A binder to this site on the SprT-like domain-containing protein had to suit a chemically mixed surface, where a strand bearing aromatic and aliphatic side chains lay beside acidic loops and a helix carrying histidines and glutamates. The problem was to cover the nonpolar groups without leaving their polar neighbours short of partners.

Target sequence: MVLLTKQNLRKLYACFVRLPPFCNYRMPAPHKVTFKVVNDLDTYGWFVNDPPRIEISRLCEDFEKINETLLHEMIHCMLWYNKHKDFDAHGDKFNKYAEIVCNLYGYDKEEF

Starting nanobody (VHH) sequence: QVQLVESVGGLVQPGDSLRLSCAASGPRHSILIRAWFRQVPGKEREFVSHIFYDGSTKYADSVEGRFTISRDSAKRTVYLQMNTLAPEDTAAYYCAASYSNNINAVRPEDYASWGQGTLVTVSS

This is the structural model for those sequences.
């Protein structure tokens, strides 16, 4: 049982920042990130910089999709926080970490 | 990368209206901006309009008041309603998507994904 709430998203973020690959990089402290739950019918989630915010849509129907989406947005957050200019693109750096996350957590790279 | 496909454009007369659509498929992550650009042969792509994830919109001065951008998230589709068309609106129209939160994303290089374009001709 997982309620999609901003409080639970922060707790999941706090767990993931202590796990690979994020544990190897600077990440904003969990209390410094805003979390929102939204009712979007198209997009699973977003990372918005300055100030850092992660939004997850109720389109995410289960715990696995919530985690997958949160991890996806955490890659953008990591790249942004570590000053990569292409933090908001799905370019080579994003794809490198996306592949690592998919391999570690068992996600489909084509859908991630 | 998200894939974008524009509707078929058309040949219309001055004063006519035309509605373009742009359907997205593929990954559902992180798209913050959907936009329309246009290009006349020999010129650079020109910003027409964009719509942010929160529904706010922006228009080029040349189209404001005549064109309206809108979004149907359930269909993953954005629309460009073009009213009061004039010969100067003749161009290839492209839809585009950006993953960034750049509220001034009016340059083609601000966009990561592009459709193939569709021709709109307003007879002179």
């Amino acid at each position: 049982m997982v309620l999609l709430t901003k409080q639970n998203l922060r707790k999941l973020y706090a767990c993931f920042v202590r796990l690979p690959p994020f544990c190897n990089y600077r990440m904003p402290a969990p209390h410094k990130v805003t979390f929102k739950v939204v009712n979007d019918l198209d997009t699973y989630g977003w990372f918005v910089n300055d100030p850092p915010r992660i939004e997850i849509s109720r389109l995410c129907e289960d715990f696995e999709k919530i985690n997958e989406t949160l991890l996806h947005e955490m890659i953008h957050c990591m790249l942004w926080y570590n000053k990569h200019k292409d933090f908001d693109a799905h370019g080579d750096k994003f794809n490198k970490y996306a592949e690592i996350v998919c391999n570690l957590y068992g996600y489909d790279k084509e859908e991630f | 990368q998200v894939q974008l496909v524009e509707s078929v454009g058309g040949l219309v007369q001055p004063g006519d209206s035309l509605r373009l659509s742009c359907a997205a498929s593929g990954p559902r992550h992180s798209i913050l901006i959907r936009a329309w650009f246009r290009q006349v042969p020999g010129k650079e792509r020109e910003f027409v309009s964009h719509i942010f994830y929160d529904g706010s919109t922006k228009y080029a001065d040349s189209v404001e008041g005549r064109f309206t951008i809108s979004r149907d998230s359930a269909k993953r589709t954005v629309y460009l309603q073009m009213n009061t068309l004039a010969p100067e609106d003749t161009a290839a129209y492209y839809c585009a998507a950006s993953y960034s939160n750049n509220i001034n994303a009016v340059r083609p290089e601000d966009y990561a994904s592009w459709g193939q374009g569709t021709l709109v001709t307003v007879s002179s």

All structures and binding effects described here were computed predictions, and none was measured. Residues were numbered sequentially along each chain, without an antibody numbering scheme. Each variant was made from and compared with the working design, meaning the best one up to that point.

The replacement R34N shortened and neutralized a CDR1 arginine that only grazed target Asp42. It was expected to hurt binding and was not kept. The variant could not be placed reliably on the target, and so faint an original contact explained little, although attraction to the acidic loop may have mattered.

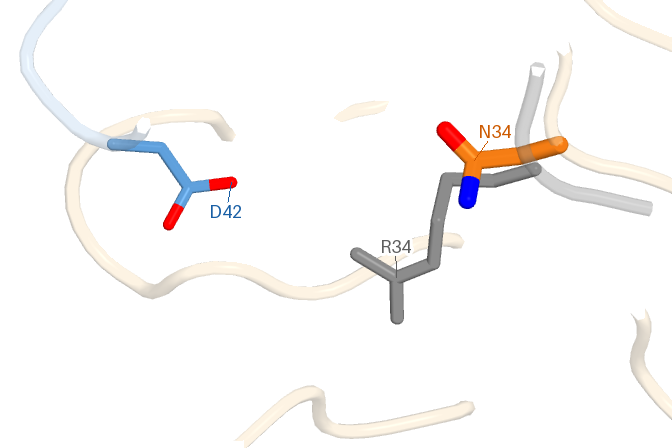
R34N is shown beside target Asp42, with the old side chain in gray, the new one in orange and the target in blue. Here and below, any dashes link polar atoms that lie close in one sampled model; some don't hold up in repeat predictions, and the text doesn't count them.

R28K, L32R and Y99D were tried together. In CDR1, Arg28 had formed a salt bridge with target Asp42 and lain against target Tyr44, while Leu32 had touched target Trp46; in CDR3, Tyr99 had rested on target His90. The result was a predicted loss, and the starting design stayed. No dependable complex emerged. Placing charges at two packing positions may have been costly, but the three effects could not be separated.

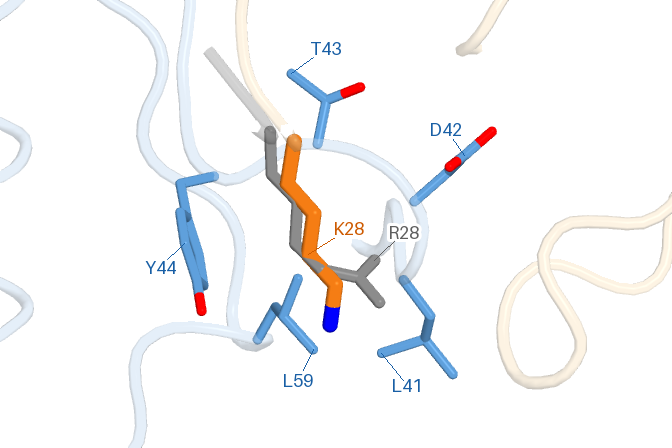
R28K is shown with target Leu41, Asp42, Thr43, Tyr44 and Leu59.

I31L moved the branch point of a CDR1 residue whose backbone was hydrogen-bonded to target Trp46. Predicted binding was essentially unchanged, so isoleucine remained. Leucine made the same bond, as suited a contact that ran through the main chain.

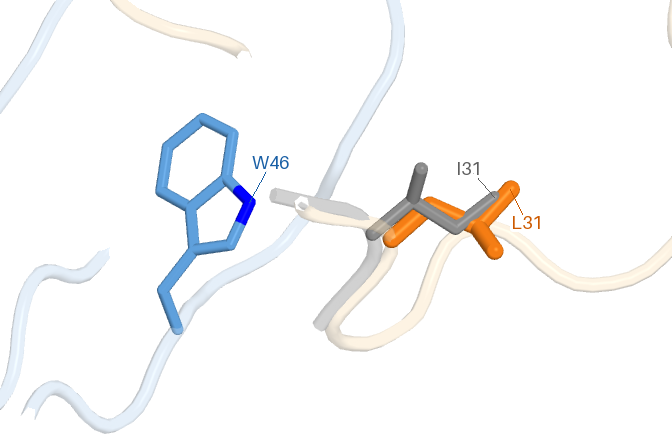
I31L is shown beside target Trp46.

S30H enlarged a CDR1 serine that had hydrogen-bonded to Glu73 and His76 on the target helix and paired its backbone with target Gly45. This gave a predicted gain and entered the working design. Binder His30 kept the bonds to target Gly45 and Glu73, added one to the backbone of target Phe47, and packed against target Phe47, Glu73 and His76. Elsewhere, binder Arg28 reached target Leu59 and binder Arg34 formed a salt bridge with target Asp42. The imidazole probably filled the space between strand and helix better than serine while still satisfying polar partners.

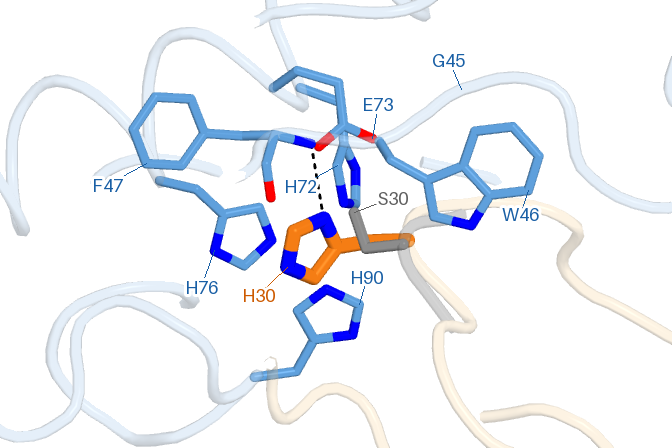
S30H is shown among target Gly45, Trp46, Phe47, His72, Glu73, His76 and His90.

I103R introduced a charge at a CDR3 position with no persistent target contact. It was expected to help and was carried forward. The arginine made no lasting contact either, although binder Tyr53 gained packing and a hydrogen bond with target Glu55, and binder Arg28 left target Leu59. The contacts offered no direct explanation; a shift in the loop or distant attraction to the acidic site was possible.

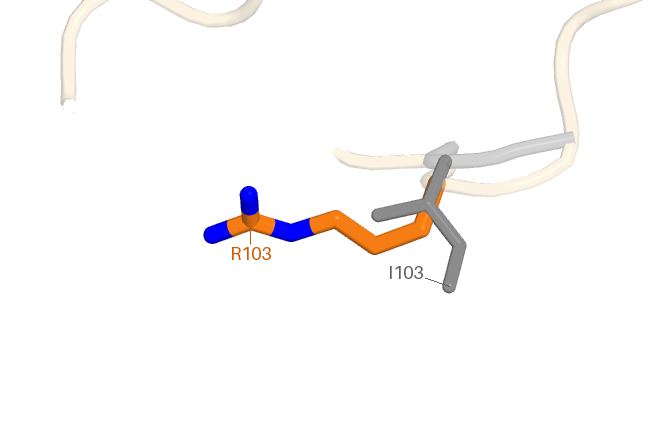
I103R is shown with no target residue near enough to be drawn.

Y53R replaced a CDR2 tyrosine that had lain against target Trp46, Val48 and Glu55 and hydrogen-bonded to target Arg53 and Glu55. A large predicted loss followed, and the variant was set aside. The new arginine touched target Trp46 and formed a salt bridge with target Glu55, but no longer covered target Val48. Salt bridges from binder Arg34 to target Asp42 and from binder Arg71 to target Asp40 also disappeared. A new charge pair apparently could not make up for an aromatic ring on this nonpolar patch.

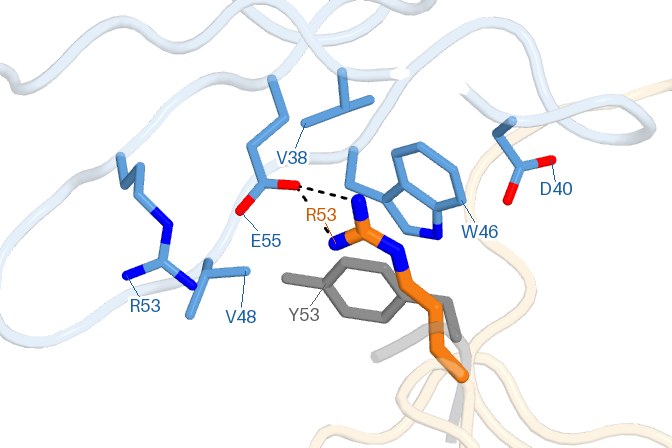
Binder Y53R is shown with target Trp46, Val48, Arg53 and Glu55.

Another variant combined Y53R with L32I and Y99W, altering both binder side chains in CDR1 and CDR2 that had originally packed on target Trp46, as well as the tyrosine against target His90. It was expected to hurt greatly and was dropped. Binder Ile32 only brushed target Trp46, while binder Trp99 still met target His90. The introduced arginine again paired with target Glu55 but sat near the like charge of target Arg53, and binder Arg71 lost its bridges to target Asp40 and Asp42. Poorer packing and repulsion were plausible causes, though Y53R alone had already produced a large loss.

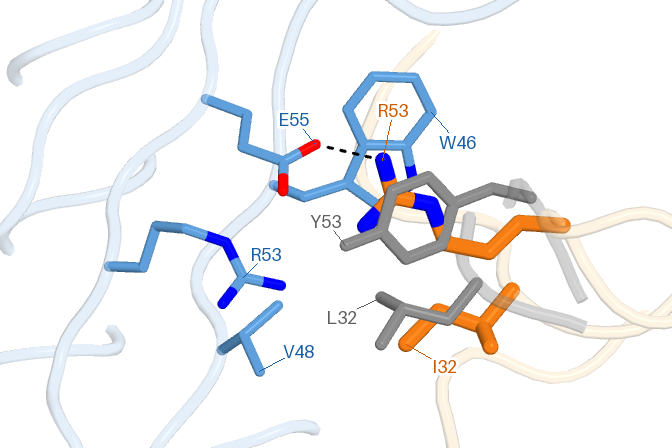
Binder Y53R and L32I are shown with target Trp46, Val48, Arg53 and Glu55.

R28V put a short, branched residue in place of the binder arginine that bridged to target Asp42, hydrogen-bonded to the backbones of target Leu41, Asp42 and Tyr44, and packed against the latter two. The predicted loss was large, and arginine was retained. Modelling gave no trustworthy arrangement of the complex. Valine presumably lacked the reach, charge and side-chain hydrogen-bond donors to hold this loop.

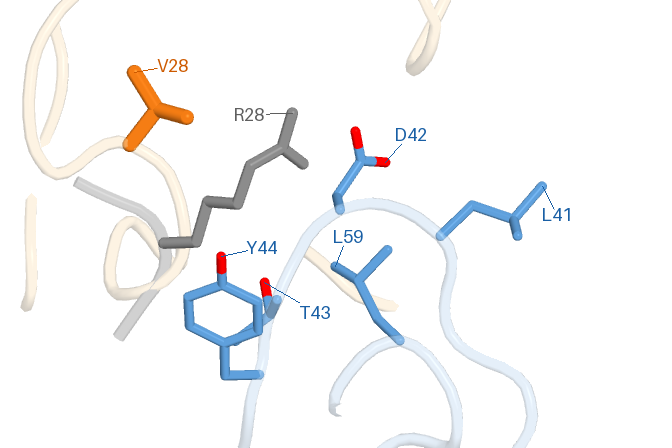
R28V is shown with target Leu41, Asp42, Thr43, Tyr44 and Leu59.

H29F, H30S and F52L came as a set. Binder His29 had touched target Tyr44, His72 and Phe112 and bonded to the backbone of target Glu111; binder His30 had sat between the target's strand and helix; and Phe52 in CDR2 had no consistent contact. The set was expected to hurt severely and was discarded. No reliable binding geometry was found. Restoring serine undid an earlier gain, and phenylalanine could not supply a side-chain hydrogen bond, but each replacement's share remained unknown.

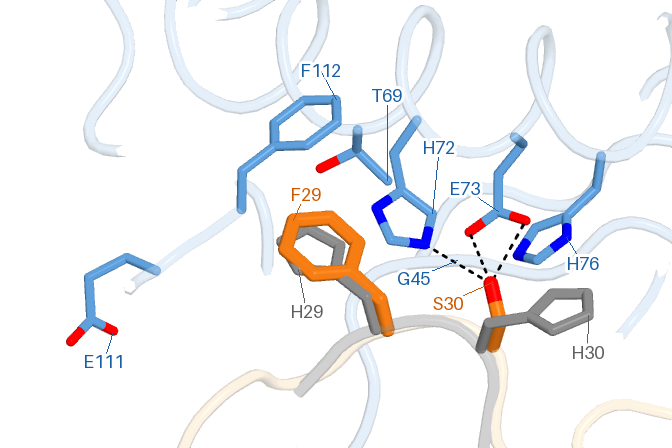
H29F and H30S are shown with target Gly45, Thr69, His72, Glu73, His76, Glu111 and Phe112.

L32I, Y53E and S100T changed the binder leucine on target Trp46, the binder tyrosine spanning target Trp46, Val48 and Glu55, and a CDR3 serine that skimmed target Asp88. Together they gave a large predicted loss and were not adopted. The variant's position on the target was uncertain. Glutamate may have contributed by removing the ring and bringing negative charge near target Glu55.

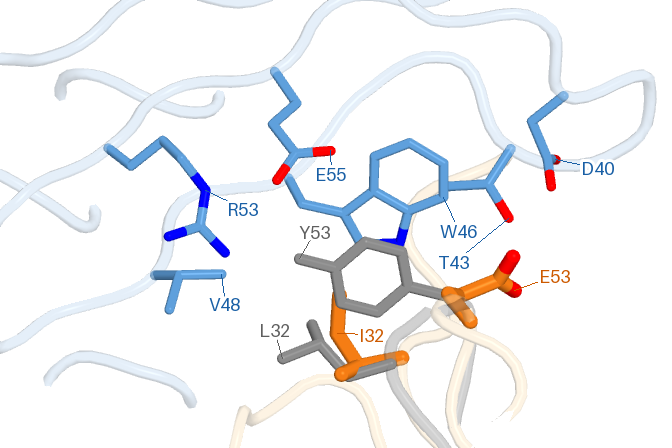
Binder Y53E and L32I, laid onto the earlier design's pose, are shown with target Trp46, Val48, Arg53 and Glu55.

Y99W, now alone, enlarged the CDR3 ring that rested on target His90. It was expected to hurt, so tyrosine stayed. The tryptophan touched target Ala89 as well as His90, and the contacts therefore did not account for the loss. Extra bulk may have been a poor match for this largely polar target loop.

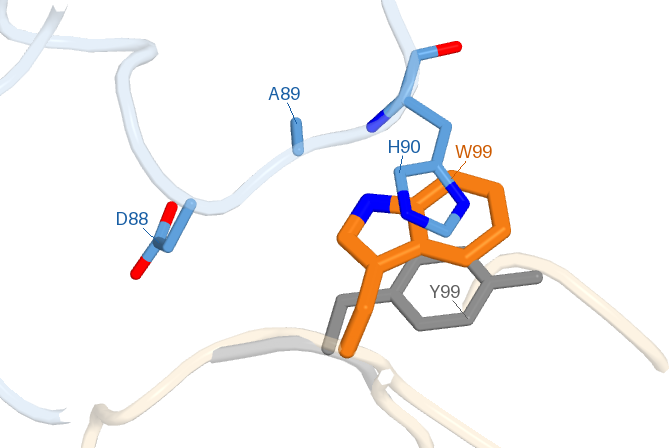
Y99W is shown with target Asp88, Ala89 and His90.

I31V, Y53F and Y99N made three binder residues smaller: the isoleucine whose backbone bonded to target Trp46, the tyrosine bonded to target Arg53 and Glu55, and the tyrosine on target His90. The combination brought a predicted gain and became the working design. Binder Val31 preserved the backbone bond, and binder Phe53 still covered target Trp46 and Val48 without the polar contacts. Binder Asn99 only lightly met target Asp88 and His90, but binder His30 and Asn101 each gained a hydrogen bond to target Asp88. Binder Asn101 also packed against target Val48, while binder His30 left target Trp46. A smaller residue at binder position 99 may have let CDR3 settle closer, although this variant could not assign the credit.

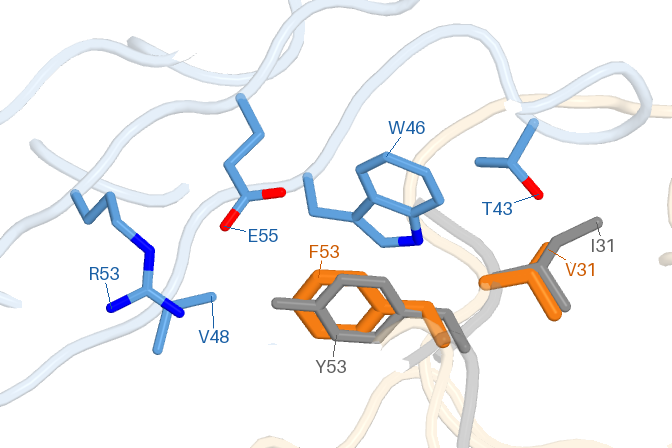
Binder Y53F and I31V are shown with target Thr43, Trp46, Val48, Arg53 and Glu55.

R28K, L32I and F53Y were conservative replacements of the binder arginine on target Asp42 and the binder leucine and phenylalanine on target Trp46. They amounted to a predicted loss and were not kept. Binder Lys28 still packed on target Asp42 and Tyr44 but lacked the salt bridge and the bonds to the backbones of target Leu41 and Asp42. Binder Ile32 stayed on target Trp46, and binder Tyr53 recovered its polar contacts. Binder Asn101 lost its bonds to the backbones of target Phe47 and Asn49, gaining one to the latter's side chain. Lysine's inability to reproduce the guanidinium network was a plausible cause, though it was not isolated.

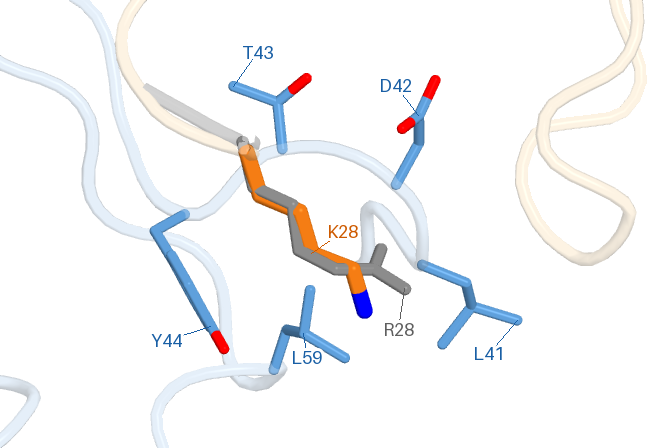
R28K is shown with target Leu41, Asp42, Thr43, Tyr44 and Leu59.

F53R exchanged the CDR2 ring lying on target Trp46 and Val48 for a flexible cation. This was expected to hurt greatly, and phenylalanine remained. No convincing complex was obtained. Because phenylalanine had no hydroxyl to lose, the result suggested that the cost of arginine here lay in lost ring packing, the added charge, or both.

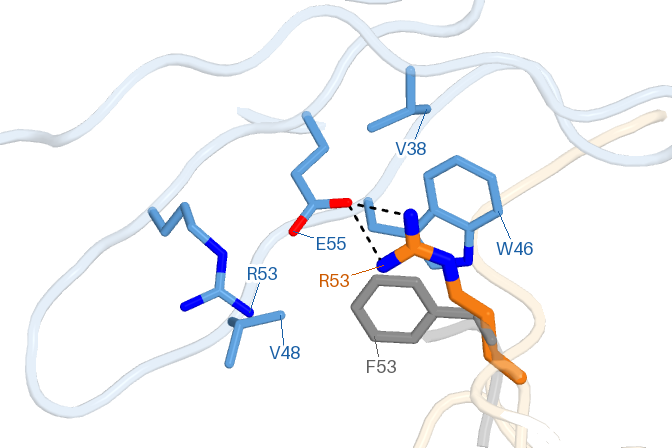
Binder F53R is shown with target Val38, Trp46, Val48, Arg53 and Glu55.

R34Q, S100Y and N101L were introduced together. Binder Arg34 had bridged to target Asp42, and binder Ser100 had scarcely reached target Asp88. Binder Asn101 had hydrogen-bonded to target Asp88 and the backbones of target Phe47 and Asn49 while packing on target Val48. The outcome was a large predicted loss, leaving the working design unchanged. The variant found no well-defined placement. Leucine could not reproduce the amide's bonds, nor glutamine the salt bridge, and tyrosine added bulk, so any of them might have contributed.

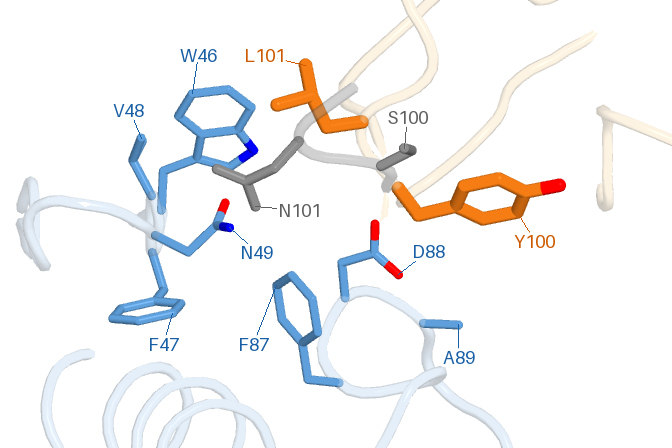
N101L and S100Y are shown with target Phe47, Val48, Asn49, Phe87 and Asp88.

N99Y restored the original CDR3 tyrosine where asparagine had made only glancing contact with target Asp88 and His90. The reversal was expected to hurt, and asparagine was kept. The ring regained target His90, and CDR1 gained packing on target Leu59 and Trp46. However, binder His30 lost its bond to target Asp88, and binder Asn101 lost packing on target Val48 and Asn49. This isolated a benefit of binder Asn99, which probably came from leaving room for other residues to engage.

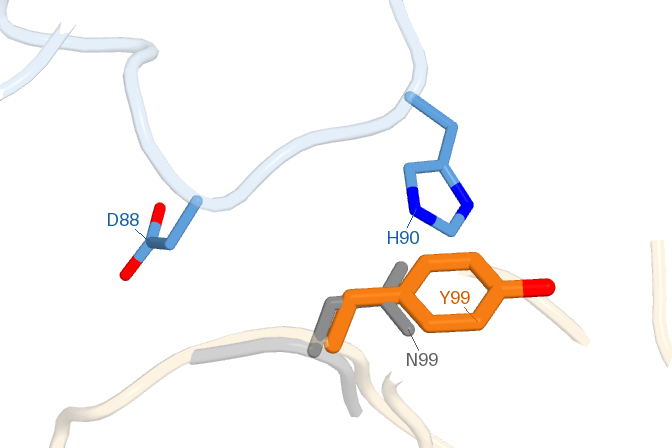
N99Y is shown with target Asp88 and His90.

R28I placed a branched hydrocarbon where the binder arginine had engaged target Leu41, Asp42 and Tyr44. It produced a large predicted loss and was set aside. The complex could not be modelled with confidence. As with valine, a nonpolar side chain seemed unable to stand in for the salt bridge and hydrogen bonds.

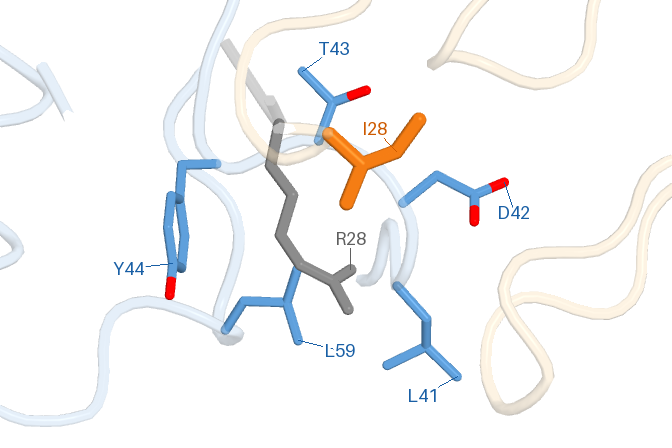
R28I is shown with target Leu41, Asp42, Thr43, Tyr44 and Leu59.

R28Y, V31P and L32P replaced that same arginine and two CDR1 residues that met target Trp46, one through its backbone and one by packing. The variant was expected to hurt severely and was discarded. No credible bound arrangement emerged. Proline restricts the main chain and lacks an amide hydrogen, so distortion of CDR1 may have compounded the removal of the arginine.

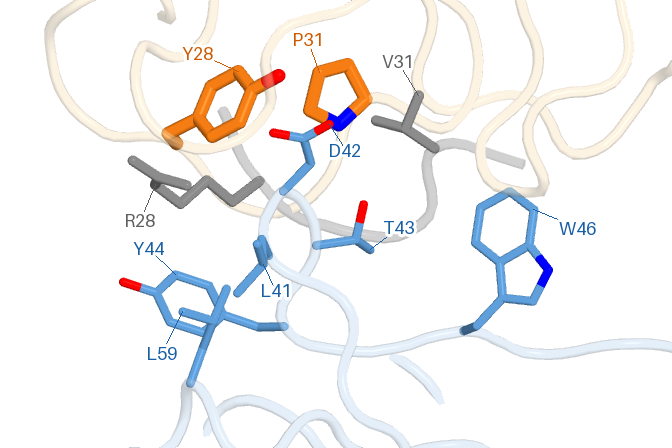
R28Y and V31P are shown with target Leu41, Asp42, Tyr44, Trp46 and Leu59.

The best design overall carried S30H, I31V, Y53F, Y99N and I103R. It showed a large predicted gain over the start, and its interface was modelled with confidence.

Final nanobody sequence: QVQLVESVGGLVQPGDSLRLSCAASGPRHHVLIRAWFRQVPGKEREFVSHIFFDGSTKYADSVEGRFTISRDSAKRTVYLQMNTLAPEDTAAYYCAASNSNNRNAVRPEDYASWGQGTLVTVSS

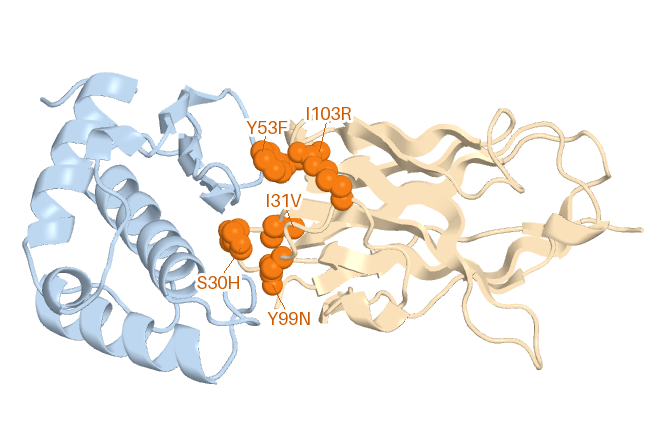
The whole final complex is shown with the target in pale blue, the binder in pale orange and the side chains that differ from the start as orange spheres.

The predictions favored a binder whose CDR1 backbone bonded along target Tyr44, Gly45 and Trp46, with arginine at binder position 28 gripping the adjoining acidic loop. Binder Arg34 and the framework residues Arg71 and Arg76 added salt bridges to that loop. Histidine was preferred to serine at binder position 30, where it both packed and hydrogen-bonded between strand and helix, while binder His29 lay against target Tyr44 and His72. Binder position 31 accommodated isoleucine, leucine or valine. The nonpolar patch was best served by binder Leu32 on target Trp46 and an aromatic ring at binder position 53 across target Trp46 and Val48, with the hydroxyl apparently dispensable.

In CDR3, the predictions favored a small polar asparagine at position 99, alongside an Asn101 that linked the target strand to target Asp88, and arginine at binder position 103 for reasons the contacts left open. They disfavored branched nonpolar residues at binder position 28, asparagine at 34, arginine at 53 and bulky rings at 99. Prolines in CDR1, glutamate at binder position 53 and leucine at 101 also appeared best avoided, although these were seen only in combination with other replacements.